Shaping a nanobody against peroxiredoxin-6

Peroxiredoxin-6 is an antioxidant enzyme that reduces peroxides in cells. The site considered here lies toward its C-terminal end, where helices and loops present a mix of nonpolar, polar and charged side chains.

The target sequence is: MPGGLLLGDEAPNFEANTTIGRIRFHDFLGDSWGILFSHPRDFTPVCTTELGRAAKLAPEFAKRNVKLIALSIDSVEDHLAWSKDINAYNGETPTEKLPFPIIDDKGRDLAILLGMLDPVEKDDNNMPVTARVVFIFGPDKKLKLSILYPATTGRNFDEILRVVDSLQLTGTKPVATPVDWKKGESVMVVPTLSEEEAKQCFPKGVFTKELPSGKKYLRYTPQP

The binder is a nanobody of 118 residues, which starts as: QVQLQESGGGLVQAGGSLRLSCAASAALSELYKVGWYRQAPGKERAAAAAAFIPLFIFAADSVKGRFTISRDNAKNTVYLQMNSLKPEDTAVYYCAASRGRLGPLDYWGQGTQVTVSS

Folding the sequences together gives this model.
Amino acid sequence: MPGGLLLGDEAPNFEANTTIGRIRFHDFLGDSWGILFSHPRDFTPVCTTELGRAAKLAPEFAKRNVKLIALSIDSVEDHLAWSKDINAYNGETPTEKLPFPIIDDKGRDLAILLGMLDPVEKDDNNMPVTARVVFIFGPDKKLKLSILYPATTGRNFDEILRVVDSLQLTGTKPVATPVDWKKGESVMVVPTLSEEEAKQCFPKGVFTKELPSGKKYLRYTPQP
Amino acid sequence: QVQLQESGGGLVQAGGSLRLSCAASAALSELYKVGWYRQAPGKERAAAAAAFIPLFIFAADSVKGRFTISRDNAKNTVYLQMNSLKPEDTAVYYCAASRGRLGPLDYWGQGTQVTVSS
């Protein structure tokens, strides 16, 4: 398979060594949503702040039935030791315990399979390390969204929560979230619904914005 | 590509019943929307009669209480049970579907004629 995942691809059911022992990915996910997110290297500043924020937000992900799992090319031993720094950064007791496991992908087999390598960032052996990737999988094990950031751009985990809310809403209802949408705000009626279909589907009302074209495709409804 | 094949049309007296079937070449779970659309004689466009939409089963006001849409996921088949038929129900009935939520109905069957005599 060429490297990387496309929207709608089924997540590979790989086995991996992690900070909670060896796992099989689909068994780890169970019936939940899953977020697999990579970082370049343990014991580095951006990565520490990112996994710290992920740990702080773990209850919010749990409320949404989302399991978190991280990945880098570092060892399980490094992950456990590094978790002390992550917890200290959060103002917590510096234990080796985080609310999510971290995968040891030292051999880069998973990073290659999933298309997570950063070609410009290298380790001491001049081998690529992982980029800042986020994969969001649904309960059907299919890729719903991916984010790819370079090493110098820390990820916004509030944004990751926001897109989970959008995916869960739009996956079950015939709506789309507009630009800069926040949970609770009005949503857009998908173009595949006729006026009659939309009227029945959205009893709170459908509000059509007048446009110079005279076309009536810009339709809003209160969040269902 | 998804192929849709309708069957079950025909001539029926007013007050009668027909059941239309639509066999899909793909699992129904791969479709975002699937339903029955009808084009009455002399009309330019087909209009929705009944459809499966995420979290919603649509039926046009003109057919509510008379038409029932159902499906058999194991057979990849969608059904339209039409009861208490009226002459105004005379139309070509199309099975149509989309995979995506933002585009038009991408897949259409060839249609099946339903004629309701008075």
């Amino acid at each position: 398979m060429p490297g990387g995942l496309l929207l709608g691809d089924e997540a590979p059911n790989f086995e991996a060594n992690t900070t909670i022992g060896r796992i099989r990915f689909h068994d780890f996910l169970g019936d939940s949503w899953g977020i697999l997110f990579s970082h370049p290297r343990d014991f580095t500043p951006v990565c520490t702040t990112e996994l710290g924020r992920a740990a702080k937000l773990a209850p919010e992900f749990a409320k949404r039935n989302v399991k978190l799992i991280a990945l880098s090319i570092d060892s399980v031993e490094d992950h456990l030791a590094w978790s002390k720094d992550i917890n200290a950064y959060n103002g917590e007791t510096p234990t080796e315990k985080l609310p999510f496991p971290i995968i040891d992908d030292k051999g880069r087999d998973l990073a290659i399979l999933l298309g997570m390598l950063d070609p410009v960032e290298k380790d001491d052996n001049n081998m690529p390390v992982t980029a800042r990737v986020v994969f969001i999988f649904g309960p059907d094990k299919k890729l719903k969204l991916s984010i790819l950031y370079p090493a110098t751009t820390g990820r916004n985990f509030d944004e990751i929560l926001r897109v989970v809310d959008s995916l869960q809403l739009t996956g079950t209802k015939p709506v789309a979230t507009p630009v800069d949408w926040k949970k609770g705000e009005s949503v857009m009626v998908v173009p595949t619904l006729s006026e009659e279909e939309a009227k029945q589907c959205f009893p709170k009302g459908v509000f059509t914005k007048e446009l110079p074209s005279g076309k009536k495709y810009l339709r809003y409804t209160p969040q269902p | 590509q998804v192929q849709l094949q309708e069957s079950g049309g025909g001539l029926v007296q007013a007050g009668g019943s027909l059941r239309l079937s639509c066999a899909a070449s793909a699992a129904l779970s791969e479709l975002y929307k699937v339903g029955w659309y009808r084009q009455a004689p002399g009309k330019e466009r087909a209009a929705a009669a009944a459809a499966f939409i995420p979290l919603f089963i649509f039926a046009a006001d003109s057919v509510k209480g008379r038409f029932t849409i159902s499906r058999d996921n194991a057979k990849n088949t969608v059904y339209l049970q039409m009861n208490s038929l009226k002459p105004e129900d005379t139309a070509v009935y199309y099975c149509a579907a989309s995979r995506g939520r933002l585009g038009p109905l991408d897949y259409w069957g060839q249609g099946t004629q339903v004629t309701v005599s008075s």

Residues are numbered sequentially along each chain, not by an antibody scheme. Every structure and binding effect here comes from computation, with nothing measured at the bench. Each mutant is built on, and compared with, the best design so far, called the reference.

The first mutant puts methionine in place of Ile53 and threonine in place of Phe56, both in the binder's CDR2 loop. Its predicted hold on the target is looser. In the reference, Ile53 rests against the target's Pro174, Leu193 and Glu197, while Phe56 covers Gln200 and Cys201. The mutant cannot be placed reliably, so lost packing is only a plausible cause, and neither substitution can be singled out.

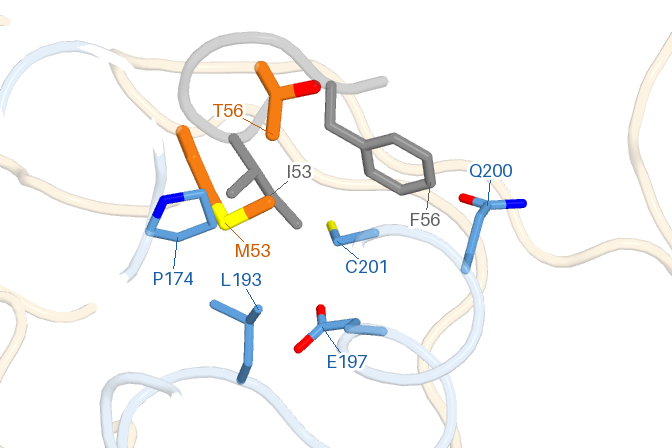
Methionine in place of Ile53 and threonine in place of Phe56, with old side chains gray, new ones orange, and the target's Pro174, Leu193, Glu197, Gln200 and Cys201 blue. Dashes in these pictures mark polar contacts in a single prediction; the text goes by what most predictions agree on, which may be fewer bonds.

With methionine in place of Tyr32 in CDR1, contact with the target is expected to weaken. The tyrosine lies against the target's Pro174 and Val190. The methionine's position is uncertain, but a flexible chain may cover this nonpolar patch less well than a flat ring.

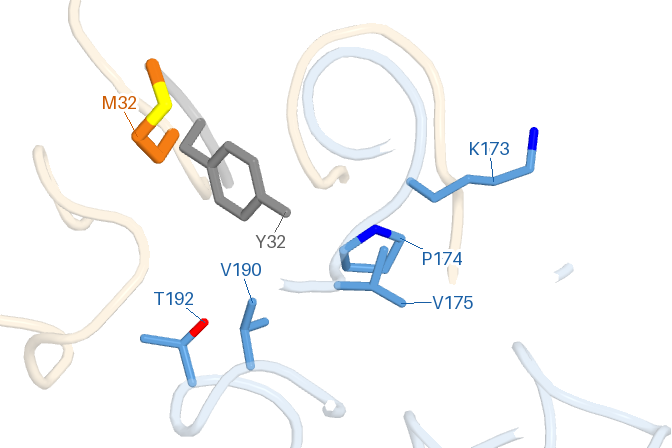
Methionine in place of Tyr32, beside the target's Pro174, Val190 and Thr192.

With threonine in place of Gly103 in CDR3, the binder roughly matches the reference in predicted binding. Both residues only graze the target's Thr192, so the added side chain seems to find little to do. Glycine stays.

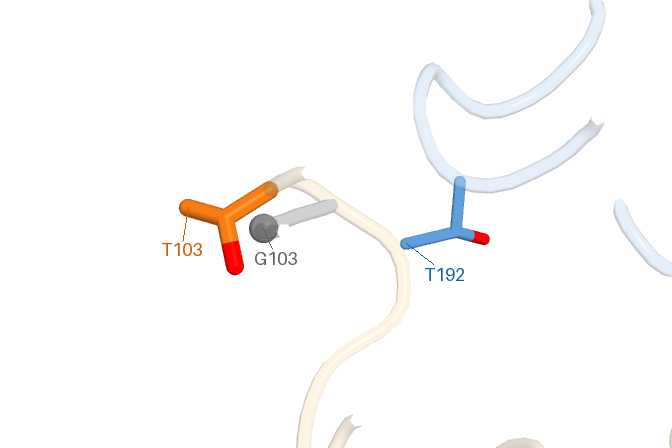
Threonine in place of Gly103, near the target's Thr192.

The mutant with phenylalanine in place of Leu102 in CDR3 is predicted to bind about as well as the reference. Leucine skims the target's Pro191 and Thr192, whereas the ring settles onto Pro191. Elsewhere, the binder's Arg101 gains a backbone hydrogen bond with target Thr192, and its Asp61 is no longer close to the like charge of target Glu196, but its Ile53 loses touch with target Leu193. These shifts may cancel out, and leucine is retained.

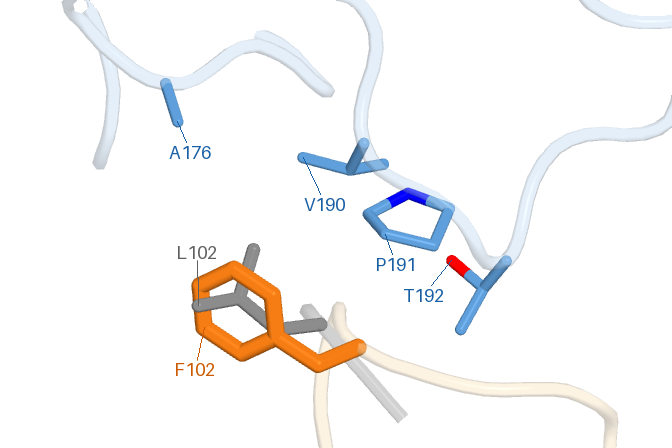
Phenylalanine in place of Leu102, with the target's Val190, Pro191 and Thr192.

Put simply, glutamate in place of Tyr32 plus methionine in place of Arg101 makes the modelled binder stick far less tightly. In the reference, both residues lean on the target's Val190, and the arginine, in CDR3, also hydrogen-bonds to the backbone of target Thr170. No dependable structure emerges for the mutant. A charge against a nonpolar patch could be costly, though either substitution may contribute.

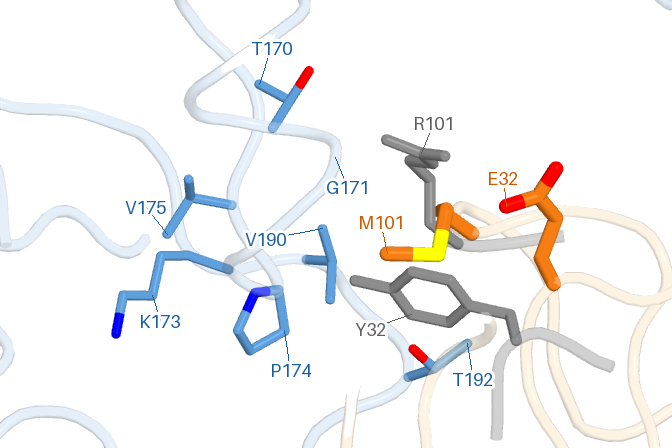
Glutamate in place of Tyr32 and methionine in place of Arg101, around the target's Thr170, Pro174 and Val190.

Next come leucine in place of Tyr32 and asparagine in place of Gly103. The computed hold is looser. The new contacts are unresolved, but the glycine had little contact to lose, so removing the ring from the target's Pro174 and Val190 is a reasonable, unproven suspect.

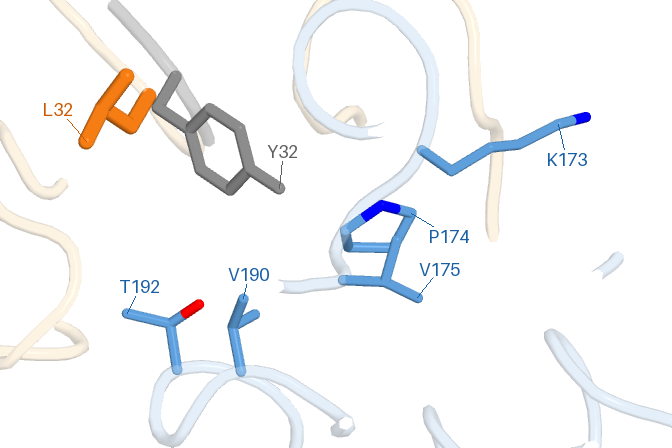
Leucine in place of Tyr32, beside the target's Pro174, Val190 and Thr192.

When glycine is put in place of Ile53, binding is predicted to weaken. Glycine has no side chain to lay against the target's Pro174, Leu193 and Glu197, and it may also loosen CDR2. The mutant's pose is unclear, but this single substitution suggests that the isoleucine is useful.

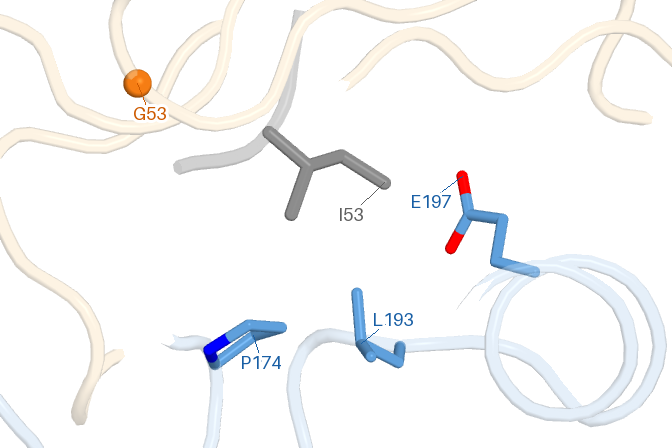
Glycine in place of Ile53, laid onto the reference pose near the target's Pro174, Leu193 and Glu197.

With phenylalanine in place of Tyr32, the binder outperforms the reference in the predictions. The ring keeps its contacts with the target's Pro174 and Val190 and adds one with Thr192. Only a hydroxyl is removed, so this patch appears to prefer an aromatic ring without a polar tip, which also fits the poorer mutants carrying methionine, glutamate or leucine here. This mutant becomes the reference.

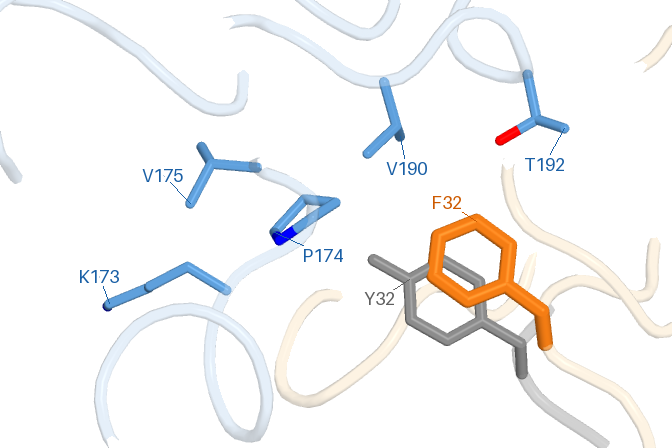
Phenylalanine in place of Tyr32, beside the target's Pro174, Val190 and Thr192.

The mutant with leucine in place of Phe56 and lysine in place of Leu102 is expected to bind far less avidly than the reference. It removes a ring from the target's Gln200 and Cys201 and puts a charge where leucine brushes the target's Pro191 and Thr192. Either could hurt, and there is no trustworthy pose to show how.

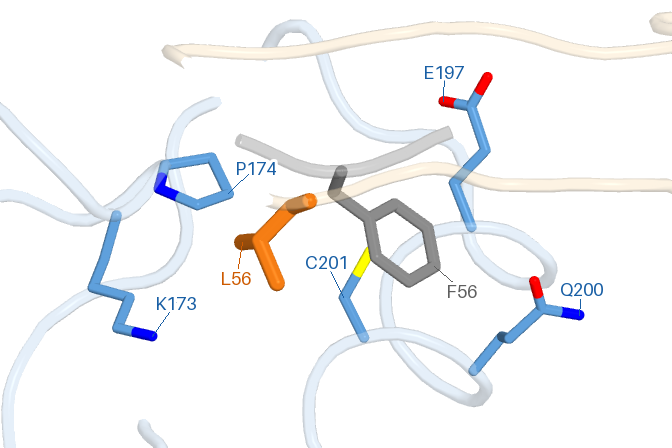
Leucine in place of Phe56, with the target's Pro174, Gln200 and Cys201.

Another mutant has arginine in place of Phe58 in CDR2 and leucine in place of Gly100 in CDR3. Its predicted hold is much looser. Phe58 lies across the target's Glu196, Glu197 and Gln200, while Gly100 just reaches target Thr192. Arginine might seem a natural partner for glutamates, but their side chains also offer carbon surface for a ring to cover. Lost packing or a crowded CDR3 could be responsible, although the mutant's arrangement is uncertain.

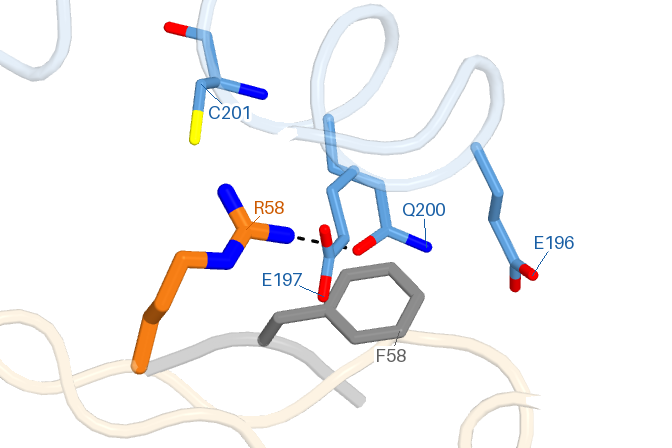
Arginine in place of Phe58, near the target's Glu196, Glu197 and Gln200.

With glycine in place of Pro54 and threonine in place of Arg101, contact with the target is expected to strengthen. In CDR2, the proline's faint contact with the target's Thr172 and Pro174 disappears. In CDR3, threonine gives up arginine's bond to target Thr170, stays against Val190 and forms backbone hydrogen bonds with Thr192. The binder's Phe32 also reaches target Leu193, while its framework Asp61 loses hydrogen bonds to target Glu196 and Gln200. Closer backbone pairing may explain the gain, but neither substitution is tested alone. Both enter the reference.

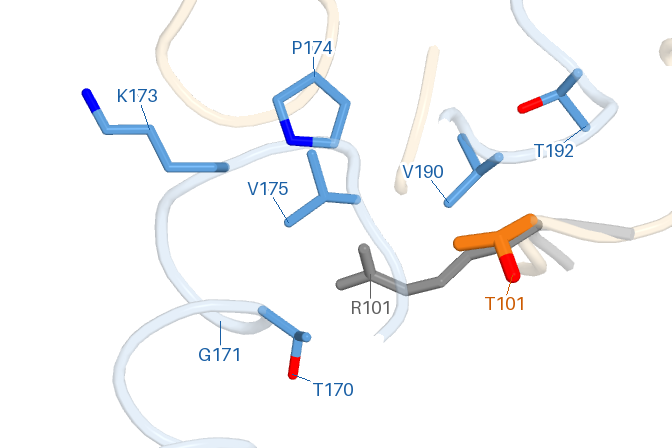
Threonine in place of Arg101, among the target's Thr170, Val190 and Thr192.

With glycine in place of Lys33 and proline in place of Ile57, the binder falls far short of the reference in computed binding. Lys33, in CDR1, forms a salt bridge with the target's Glu197 and a hydrogen bond to the backbone of Thr192, and glycine has no side chain to supply either. Ile57 scarcely meets target Gln200, but proline could distort CDR2. With no reliable pose, both explanations remain open.

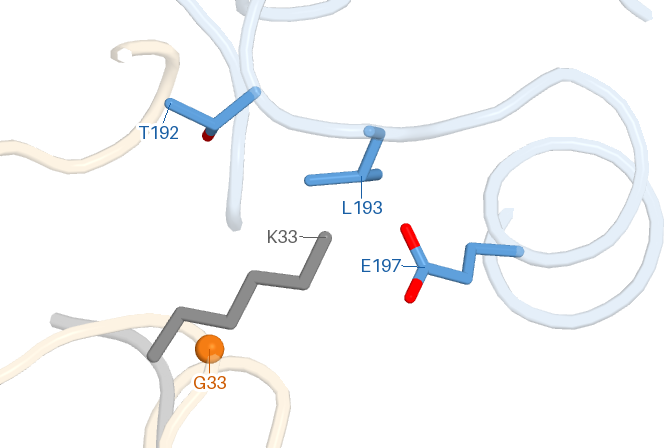
Glycine in place of Lys33, laid onto the reference pose near the target's Thr192, Leu193 and Glu197.

The mutant with aspartate in place of Leu55 in CDR2 is predicted to bind more avidly than the reference. By now the leucine only brushes the target's Thr172, and aspartate makes no lasting contact. The binder's Asp61 is no longer near target Glu196, which may ease repulsion, but the contacts at position 55 do not explain the gain. The aspartate is carried forward.

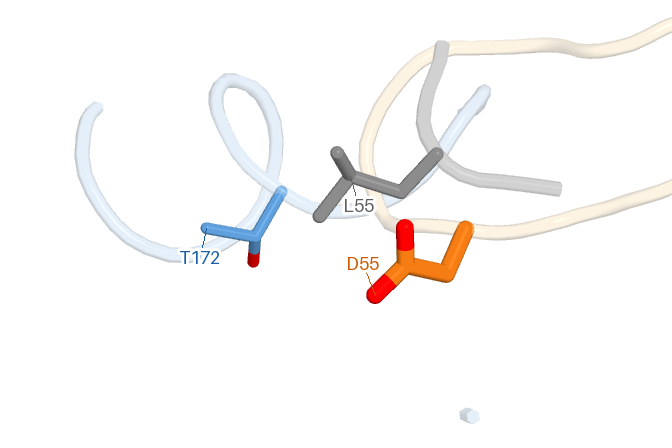
Aspartate in place of Leu55, with the target's Thr172.

Put simply, tryptophan in place of Leu102 makes the modelled binder stick less tightly. Both side chains sit against the target's Pro191, so the contacts offer no clear reason. Since phenylalanine is tolerated in an earlier design, tryptophan may just be too bulky. Leucine stays.

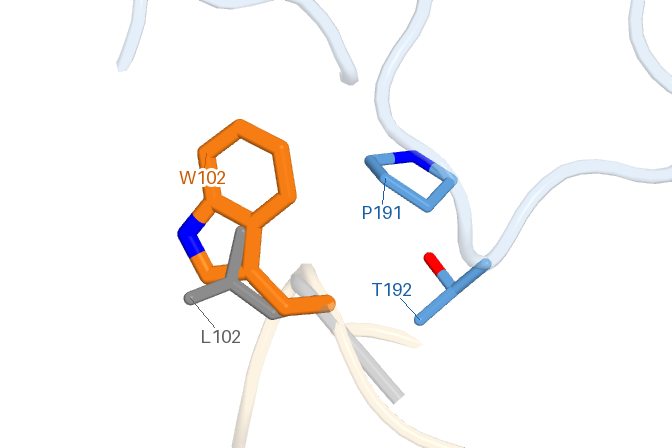
Tryptophan in place of Leu102, beside the target's Pro191 and Thr192.

The best design overall carries phenylalanine in place of Tyr32, glycine in place of Pro54, aspartate in place of Leu55 and threonine in place of Arg101. It is predicted to bind far better than the starting nanobody, with moderate confidence in the modelled interface.

Its sequence is: QVQLQESGGGLVQAGGSLRLSCAASAALSELFKVGWYRQAPGKERAAAAAAFIGDFIFAADSVKGRFTISRDNAKNTVYLQMNSLKPEDTAVYYCAASRGTLGPLDYWGQGTQVTVSS

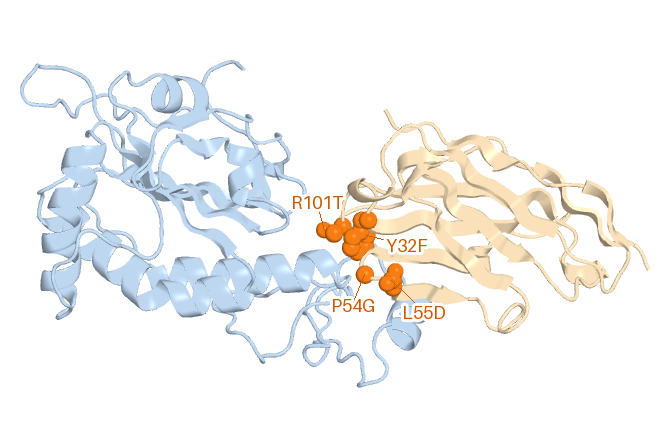
The final complex, with the target pale blue, the binder pale orange and the side chains that differ from the start as orange spheres.

For this target, the predictions favor nonpolar packing backed by well-placed polar bonds. In CDR1, that means phenylalanine at position 32, over the target's Pro174, Val190 and Leu193, and lysine at 33, reaching the target's Glu197 and Thr192. In CDR3, a compact threonine at 101 pairs with the backbone of target Thr192, and leucine at 102 suffices against Pro191. In CDR2, the favored design keeps large nonpolar side chains: Ile53 now lies along the target's Gly171 to Lys173, Phe56 meets Lys173, Pro174 and Cys201, and Phe58 covers Glu196, Glu197 and Gln200. The binder's Phe52 occupies the patch first held by Ile53, and its Glu30 forms a salt bridge with target Lys142, though neither is tested by substitution.

The predictions argue against losing the ring at binder position 32, stripping the side chain from 53 or putting tryptophan at 102. Less directly, through paired substitutions, they also warn against replacing Lys33, Phe56 or Phe58. Positions 54 and 55 have more freedom, and the favored design holds small or polar residues there that make no steady contact with the target.